Researcher: The target is a DUF3568 family protein from Verrucomicrobiota, possibly just one domain of it.

Target sequence: MKKLLAVIAVALGATLASGCYKNQEGRYKPGVPFSKDTIEGRYERPVDQVYEAAKATLVFNGALTGDNATAKVLTGNVNGRQLWVRVDEVEPRITRLQVQARRKGGRGDVDLAAEINTQIALRLR

Starting 79-residue minibinder: SRLLRVLAREPENRRTVRIFRDELLEAGRALRRARSDEEVLRIFRRITRAIKRKARGYSHEDKIRGISLLTTAVAMVVN

In silico complex, binder last:
Amino acid sequence: MKKLLAVIAVALGATLASGCYKNQEGRYKPGVPFSKDTIEGRYERPVDQVYEAAKATLVFNGALTGDNATAKVLTGNVNGRQLWVRVDEVEPRITRLQVQARRKGGRGDVDLAAEINTQIALRLR
Amino acid sequence: SRLLRVLAREPENRRTVRIFRDELLEAGRALRRARSDEEVLRIFRRITRAIKRKARGYSHEDKIRGISLLTTAVAMVVN
Repeated sequence: MKKLLAVIAVALGATLASGCYKNQEGRYKPGVPFSKDTIEGRYERPVDQVYEAAKATLVFNGALTGDNATAKVLTGNVNGRQLWVRVDEVEPRITRLQVQARRKGGRGDVDLAAEINTQIALRLR
Repeated sequence: SRLLRVLAREPENRRTVRIFRDELLEAGRALRRARSDEEVLRIFRRITRAIKRKARGYSHEDKIRGISLLTTAVAMVVN
């Protein structure tokens, strides 16, 4: 069982490290697993272009509270929700955008996450 | 139907495309006719509500995947 525990620990550590920014840790307990309530979009655009559009969208709608340019992760506050955004390349020339919004109680706000995703798409025109 | 074929190329999307076929087709039709950012957002909100309504008979994960495919459809049609 040491081997299984080590695999689980590595997977959890890698997930936390790749998404590690201010206050992300507090969101996992009252909310959902990483994939729950995260709205994902795919774009045929460079990662940096999608990342800058996401940043501009958070600033336009509210406040940017964290910006990890190396990991391409943004955090912010919009309409009293905490926003988490990640951008990465999932295939050659295909960028994935992941947006999650959480209420103060930790529940996901899927409508806001989807709205932010769509505004980012519009900004990339 | 080209939109749906592109979305369904990924095997992990095929179930979601099947479930929300009508909603995604309507999104494609409406988005191609949209003339402003406000109209795109109104269409997006309308189709999201339709997806949520249909998703009452499906899992929460199906709902999230449906809304995610809608956001990709918006990206493809408006770009």

Where is the site?

Modeller: The binder's third and fourth helices meet a target helix spanning Val110 to Leu124, a strand from Ile39 to Tyr43, and nearby loops. All structures and outcomes here are computed predictions, unconfirmed by experiment.

Researcher: Binder Asn79 hydrogen-bonds to the target's Arg45 and Arg125 backbone. Should Asn79Gln be avoided?

Modeller: Not necessarily; it's predicted to be neutral, so the baseline stays. The longer amide loses the backbone bond but still bonds to target Arg45 and now rests against it, perhaps an even trade.

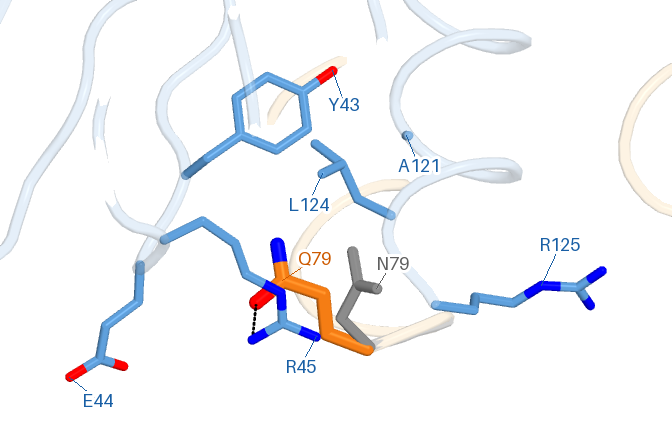
Asn79Gln near target Arg45 and Arg125, with the old side chain gray, the new one orange and target residues blue. The close-ups each come from a single predicted structure, whose polar contacts are dashed; the description keeps to bonds found in a majority of the models.

Researcher: Binder Ile67 sits against target Ile39. If I introduce Ile67Leu, does binding go down?

Modeller: Yes, it's predicted to drop. Leucine keeps that contact and adds target Val110, so the contacts don't explain the loss.

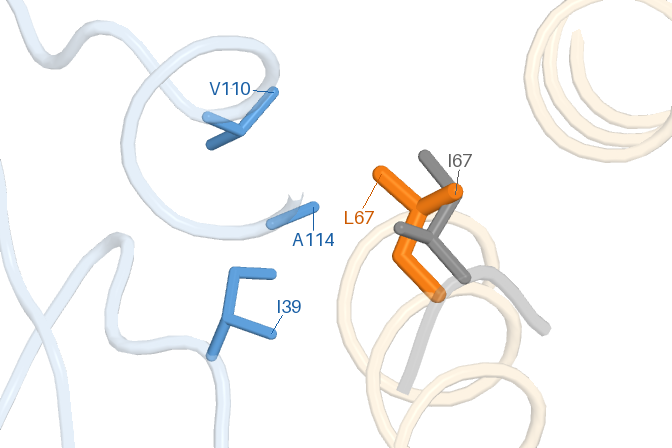
Ile67Leu with target Ile39 and Val110.

Researcher: Binder Glu10 lies near the like-charged target Glu91, and binder Thr48 grazes target Asp111. Are Glu10Asp and Thr48Arg together expected to increase affinity?

Modeller: Yes, an increase is expected, and this mutant becomes the baseline. Asp10 forms a salt bridge with target Arg42, and Arg48 with target Asp111 and Glu115. Better charge matching probably helps, though neither mutation can be credited alone.

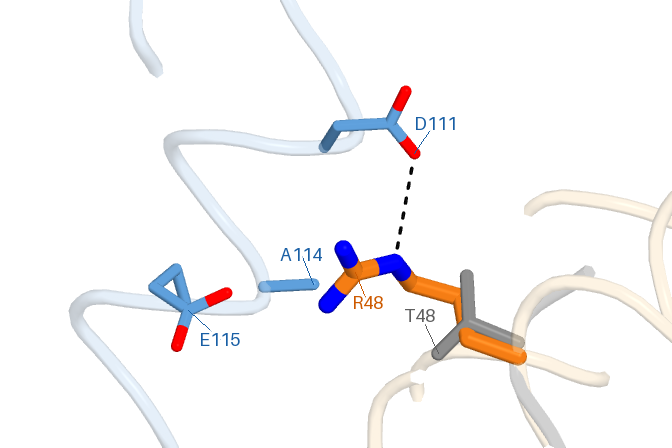
Thr48Arg with target Asp111 and Glu115.

Researcher: Binder Arg45 pairs with target Glu115, and binder Ser68 bonds to the target's Glu40 backbone. Should Arg45His with Ser68Thr be avoided?

Modeller: Yes, predicted binding drops sharply. His45 touches Glu115 without a salt bridge, Thr68 loses the backbone bond, and binder Ile64 and Ile67 leave target Ile39. Threonine's extra methyl may crowd the strand, but the two effects aren't separable.

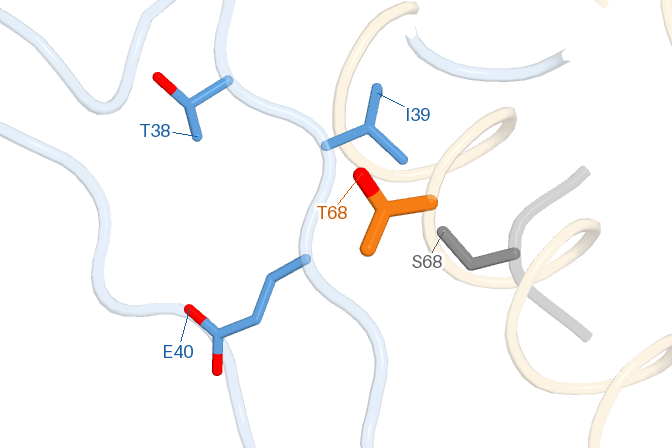
Ser68Thr with target Ile39 and Glu40.

Researcher: Binder Asp37 touches target Leu122 and pairs with target Arg125. Does binding go down with Asp37Tyr?

Modeller: Yes, a drop is predicted. Tyrosine keeps the Leu122 contact, but an uncharged ring cannot form the salt bridge, which may account for the loss.

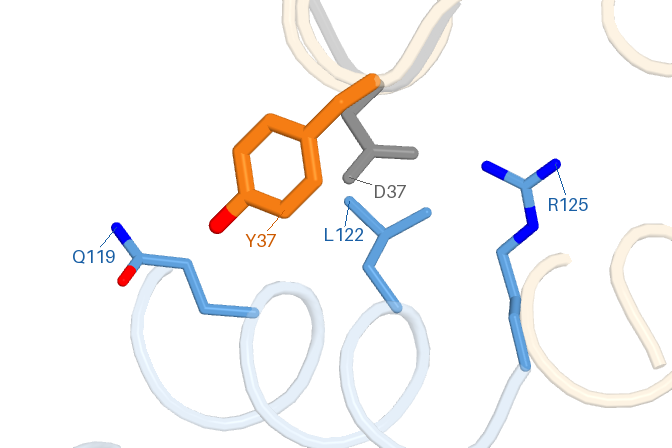
Asp37Tyr with target Leu122 and Arg125.

Researcher: Binder Val74 only brushes target Thr118 and Ala121. Is Val74Ser expected to increase affinity?

Modeller: No; essentially no change is expected. Serine makes no lasting target contact, suggesting valine contributes little.

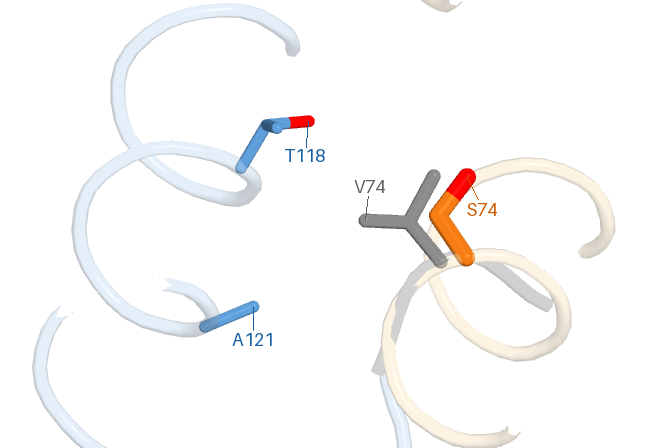
Val74Ser with target Thr118 and Ala121.

Researcher: Binder Ala75 rests on target Tyr43. Should I avoid combining Ala75Tyr with Asp37Met, at the binder position facing Leu122 and Arg125?

Modeller: Not necessarily; the prediction is neutral, and the baseline stands. Met37 keeps Leu122 but loses the salt bridge. Tyr75 lies against target Tyr43, Arg45 and Leu124, bonding to that arginine and the Glu44 backbone. Gains and losses may cancel.

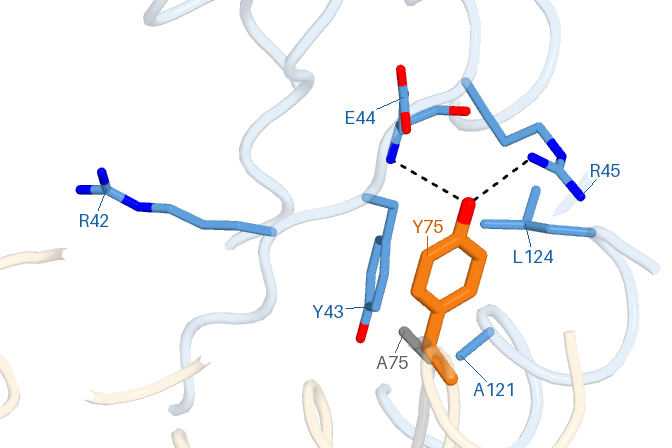
Ala75Tyr with target Tyr43, Glu44, Arg45 and Leu124.

Researcher: Binder Thr72 hydrogen-bonds to the target's Arg42 backbone. If I introduce Thr72Leu, does binding go down?

Modeller: Yes, steeply, in the prediction. Leucine finds no stable contact, and binder Ser68 also loses its bond to target Glu40. The exposed strand backbone probably needs a small hydrogen-bonding partner here.

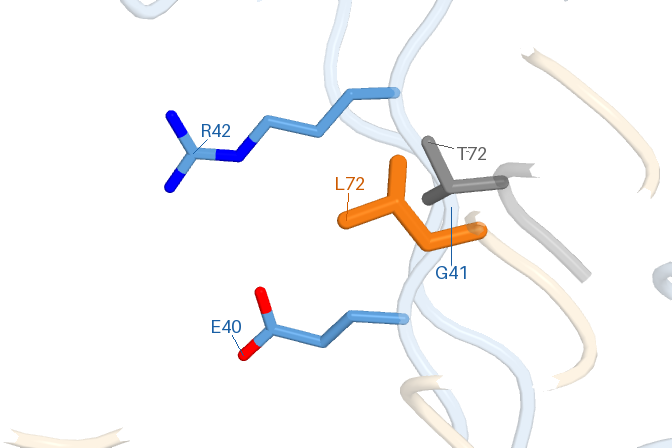
Thr72Leu with target Glu40, Gly41 and Arg42.

Researcher: Are Arg45Tyr and Asn79His expected to increase affinity? They replace a salt bridge to target Glu115 and hydrogen bonds to target Arg45 and Arg125.

Modeller: No; a decrease is expected. Tyr45 hydrogen-bonds to Glu115, while His79 nestles among target Tyr43, Arg45, Leu124 and Arg125 and bonds to the Ala121 backbone. Binder Arg48 loses its bridge to Glu115, and binder Ile64 leaves target Ile39. The added contacts apparently don't compensate.

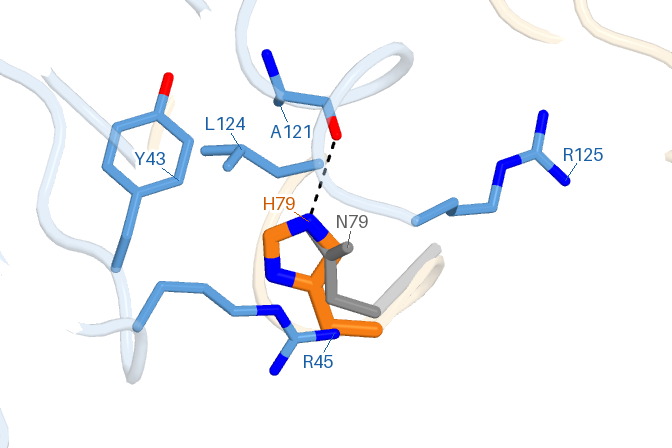
Asn79His with target Tyr43, Arg45, Ala121, Leu124 and Arg125.

Researcher: Should Val74Leu be avoided, at the binder position skimming target Thr118 and Ala121?

Modeller: Not necessarily; modelled binding is about the same. Leucine reaches Thr118 without evident benefit. With serine also tolerated, this position seems permissive.

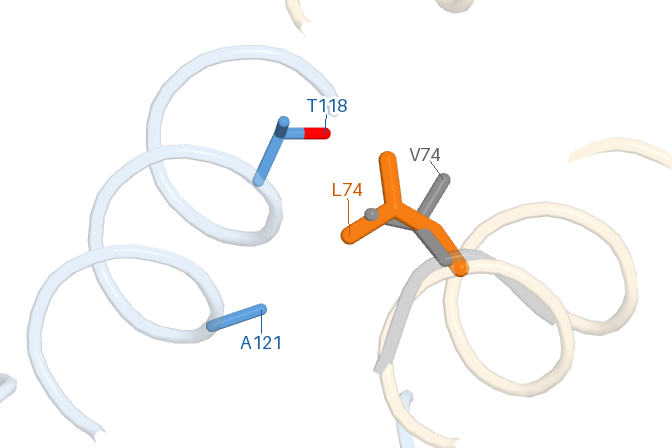
Val74Leu with target Thr118 and Ala121.

Researcher: Binder Ile64 lies against target Ile39 and Val110. Does binding go down if I pair Ile64Thr with Arg45Tyr, replacing the arginine that bridges to Glu115?

Modeller: Yes, it's predicted to fall. Thr64 leaves that hydrophobic patch for target Asp37, and Tyr45 again hydrogen-bonds to Glu115 while binder Arg48 loses its bridge there. Weaker hydrophobic packing could matter, but both tyrosine mutants decline, so either mutation may be responsible.

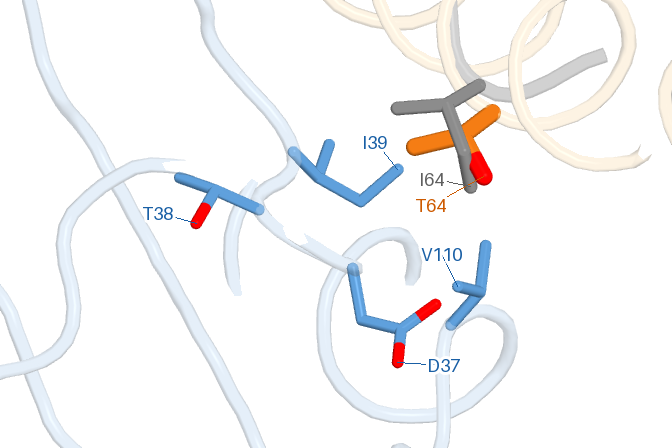
Ile64Thr with target Asp37, Ile39 and Val110.

Researcher: Binder Thr71 bonds to the target's Glu40 backbone and touches Asn117. Is Thr71Ala expected to increase affinity when Arg45Pro also replaces the arginine paired with Glu115?

Modeller: No; little change is expected. Ala71 keeps only Asn117, Pro45 has no consistent contact, and binder Arg48 also lets go of Glu115. The contacts don't explain this tolerance, but it cautions against blaming earlier declines simply on losing binder Arg45.

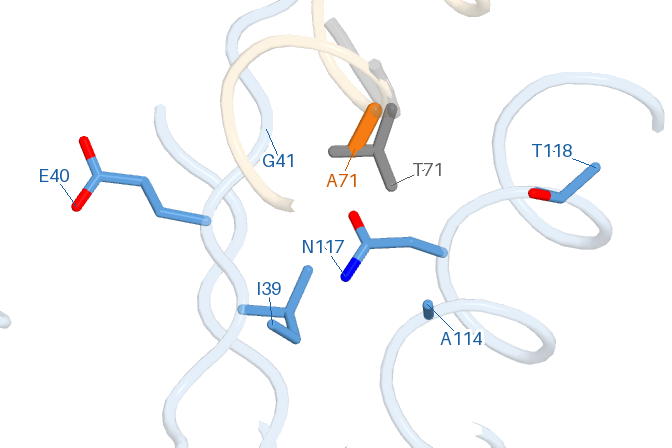
Thr71Ala with target Glu40 and Asn117.

Researcher: Binder Phe44 covers target Ala114 and Thr118, beside the binder's Arg45 bridge to Glu115. Should Phe44Trp with Arg45Lys be avoided?

Modeller: Yes, predicted binding drops. Trp44 adds contact with Glu115 and a hydrogen bond to Thr118, but Lys45 has no firm partner and binder Arg48 no longer pairs with Glu115. The larger ring may crowd this area, though its effect isn't isolated.

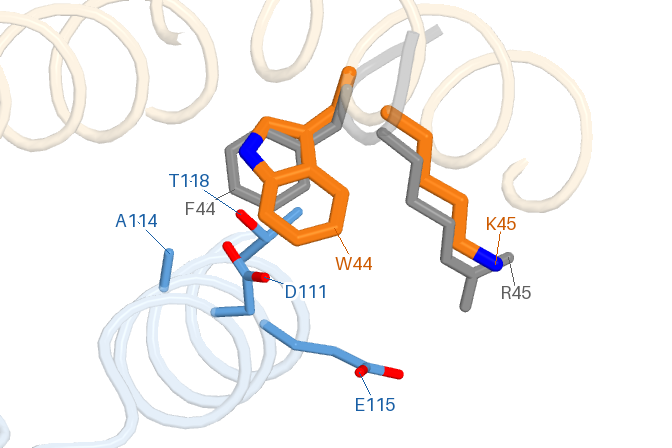
Phe44Trp and Arg45Lys with target Ala114, Glu115 and Thr118.

Researcher: Binder Val78 leans on target Arg125, and binder Asn79 starts out bonded to target Arg45 and the Arg125 backbone. With Val78Pro and Asn79Leu, does binding go down?

Modeller: Yes, the prediction is weaker binding. Pro78 hardly reaches Arg125, Leu79 touches it without hydrogen bonding, and binder Asp37 loses its salt bridge. Proline may distort the helix end, and leucine cannot replace a polar amide.

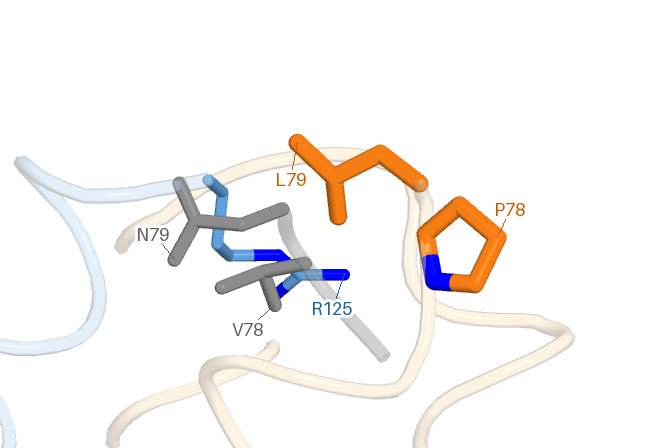
Val78Pro and Asn79Leu by target Arg125, with the old binder laid onto the new pose.

Researcher: Binder Ser68 and Thr71 both bond to the target's Glu40 backbone in the starting design. Are Ser68Leu and Thr71Val expected to increase affinity?

Modeller: No; a large decrease is expected. Neither bonds to Glu40, and the binder shifts, with Leu68 on target Ile39 and Val71 on target Ala114 and Asn117. Since the Ala71 mutant tolerates losing that hydroxyl, position 68 is the likelier cause, though unproven.

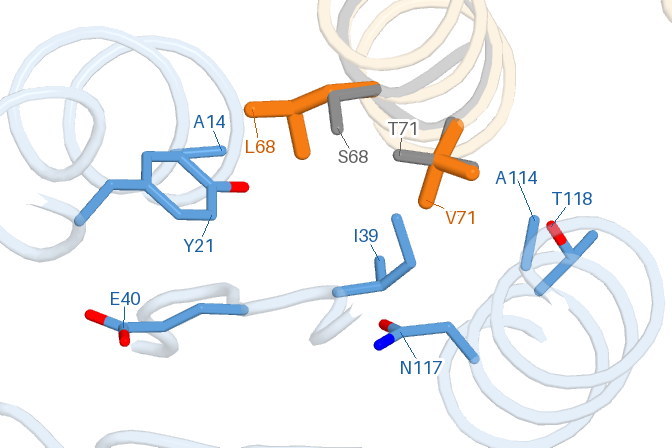
Ser68Leu and Thr71Val with target Ile39, Glu40, Ala114 and Asn117, the old binder laid onto the new pose.

Researcher: Should Phe44Gln be avoided? It replaces the binder's ring over target Ala114 and Thr118.

Modeller: No, it boosts predicted binding and becomes the baseline. Glutamine keeps the Thr118 contact and hydrogen-bonds to target Glu115, while binder Val78 gains contact with target Ala121. A slimmer polar side chain probably suits this partly charged surface.

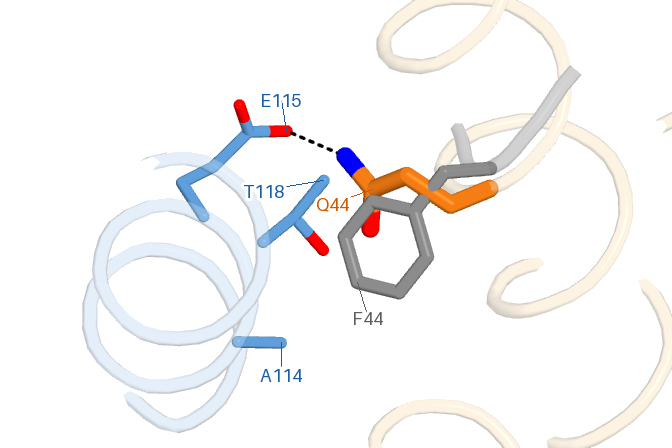
Phe44Gln with target Ala114, Glu115 and Thr118.

Researcher: Binder Asp10 pairs with target Arg42, and binder Arg48 with target Asp111 and Glu115. If I revert them with Asp10Glu and Arg48Thr, does binding go down?

Modeller: No, it's predicted to hold steady, so the baseline keeps Asp10 and Arg48. Those salt bridges vanish, Glu10 again nears target Glu91, and binder Gln44 trades its Glu115 bond for contact with Ala114. The pair seems to matter less alongside Gln44, for reasons the contacts don't reveal.

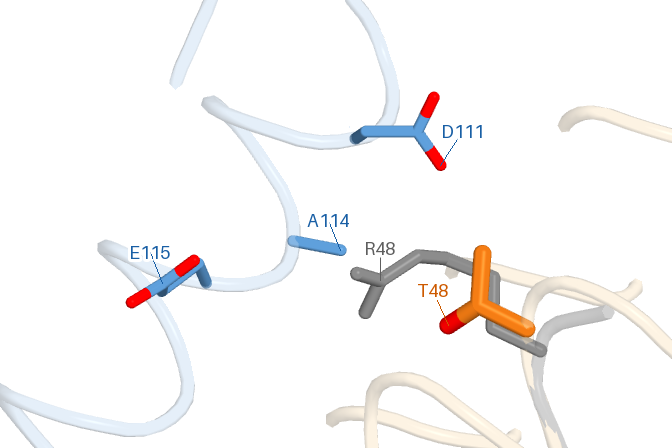
Arg48Thr with target Asp111, Ala114 and Glu115.

Researcher: Binder Lys52 forms a salt bridge with target Asp111. Is Lys52Ile expected to increase affinity?

Modeller: No; no real change is expected, and lysine stays. Isoleucine scarcely touches Asp111, but binder Arg48 still pairs with it, perhaps making lysine redundant.

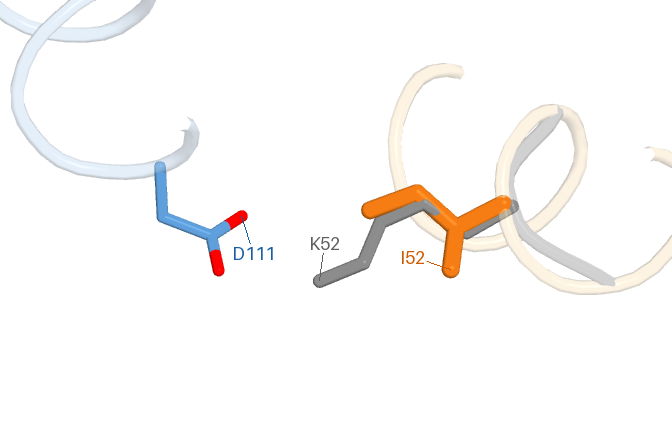
Lys52Ile with target Asp111.

Researcher: Which design is best overall?

Modeller: The one carrying Glu10Asp, Phe44Gln and Thr48Arg. Its modelled interface is confident, and it's predicted to bind far better than the start.

Final sequence: SRLLRVLARDPENRRTVRIFRDELLEAGRALRRARSDEEVLRIQRRIRRAIKRKARGYSHEDKIRGISLLTTAVAMVVN

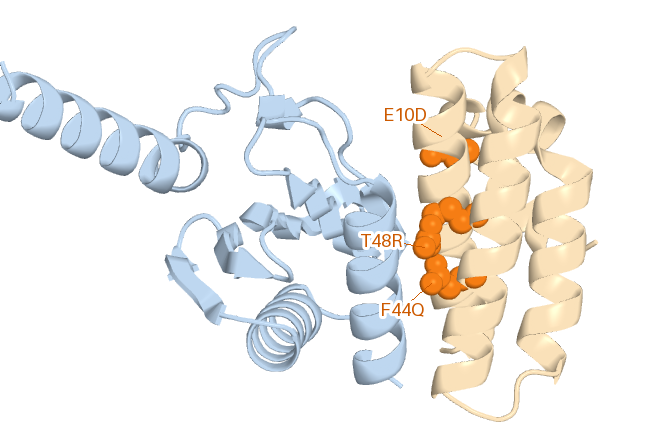
The final complex, with the target pale blue, the binder pale orange and side chains that differ from the start as orange spheres.

Researcher: What does this target want from a binder?

Modeller: Along the target strand, the predictions favor small hydroxyl side chains, binder Ser68 and Thr72, bonding to the backbone, with Ile64 and Ile67 covering target Ile39. The steepest predicted losses all involve larger residues at binder position 68 or 72.

Along the target helix, they favor glutamine over an aromatic ring at binder position 44, and Asp37 opposite target Arg125. Binder Val40, Leu41 and Val78 supply hydrophobic contact around target Leu122, and an amide suits position 79. Binder Asp10, Arg45, Arg48 and Lys52 complement the target's charges, though each can be lost in some context, and position 74 is forgiving.

The predictions argue against leucine at binder position 67, tyrosine at 37 and, less certainly, tyrosine at 45 or proline at 78. Extra contacts alone don't ensure better predicted binding.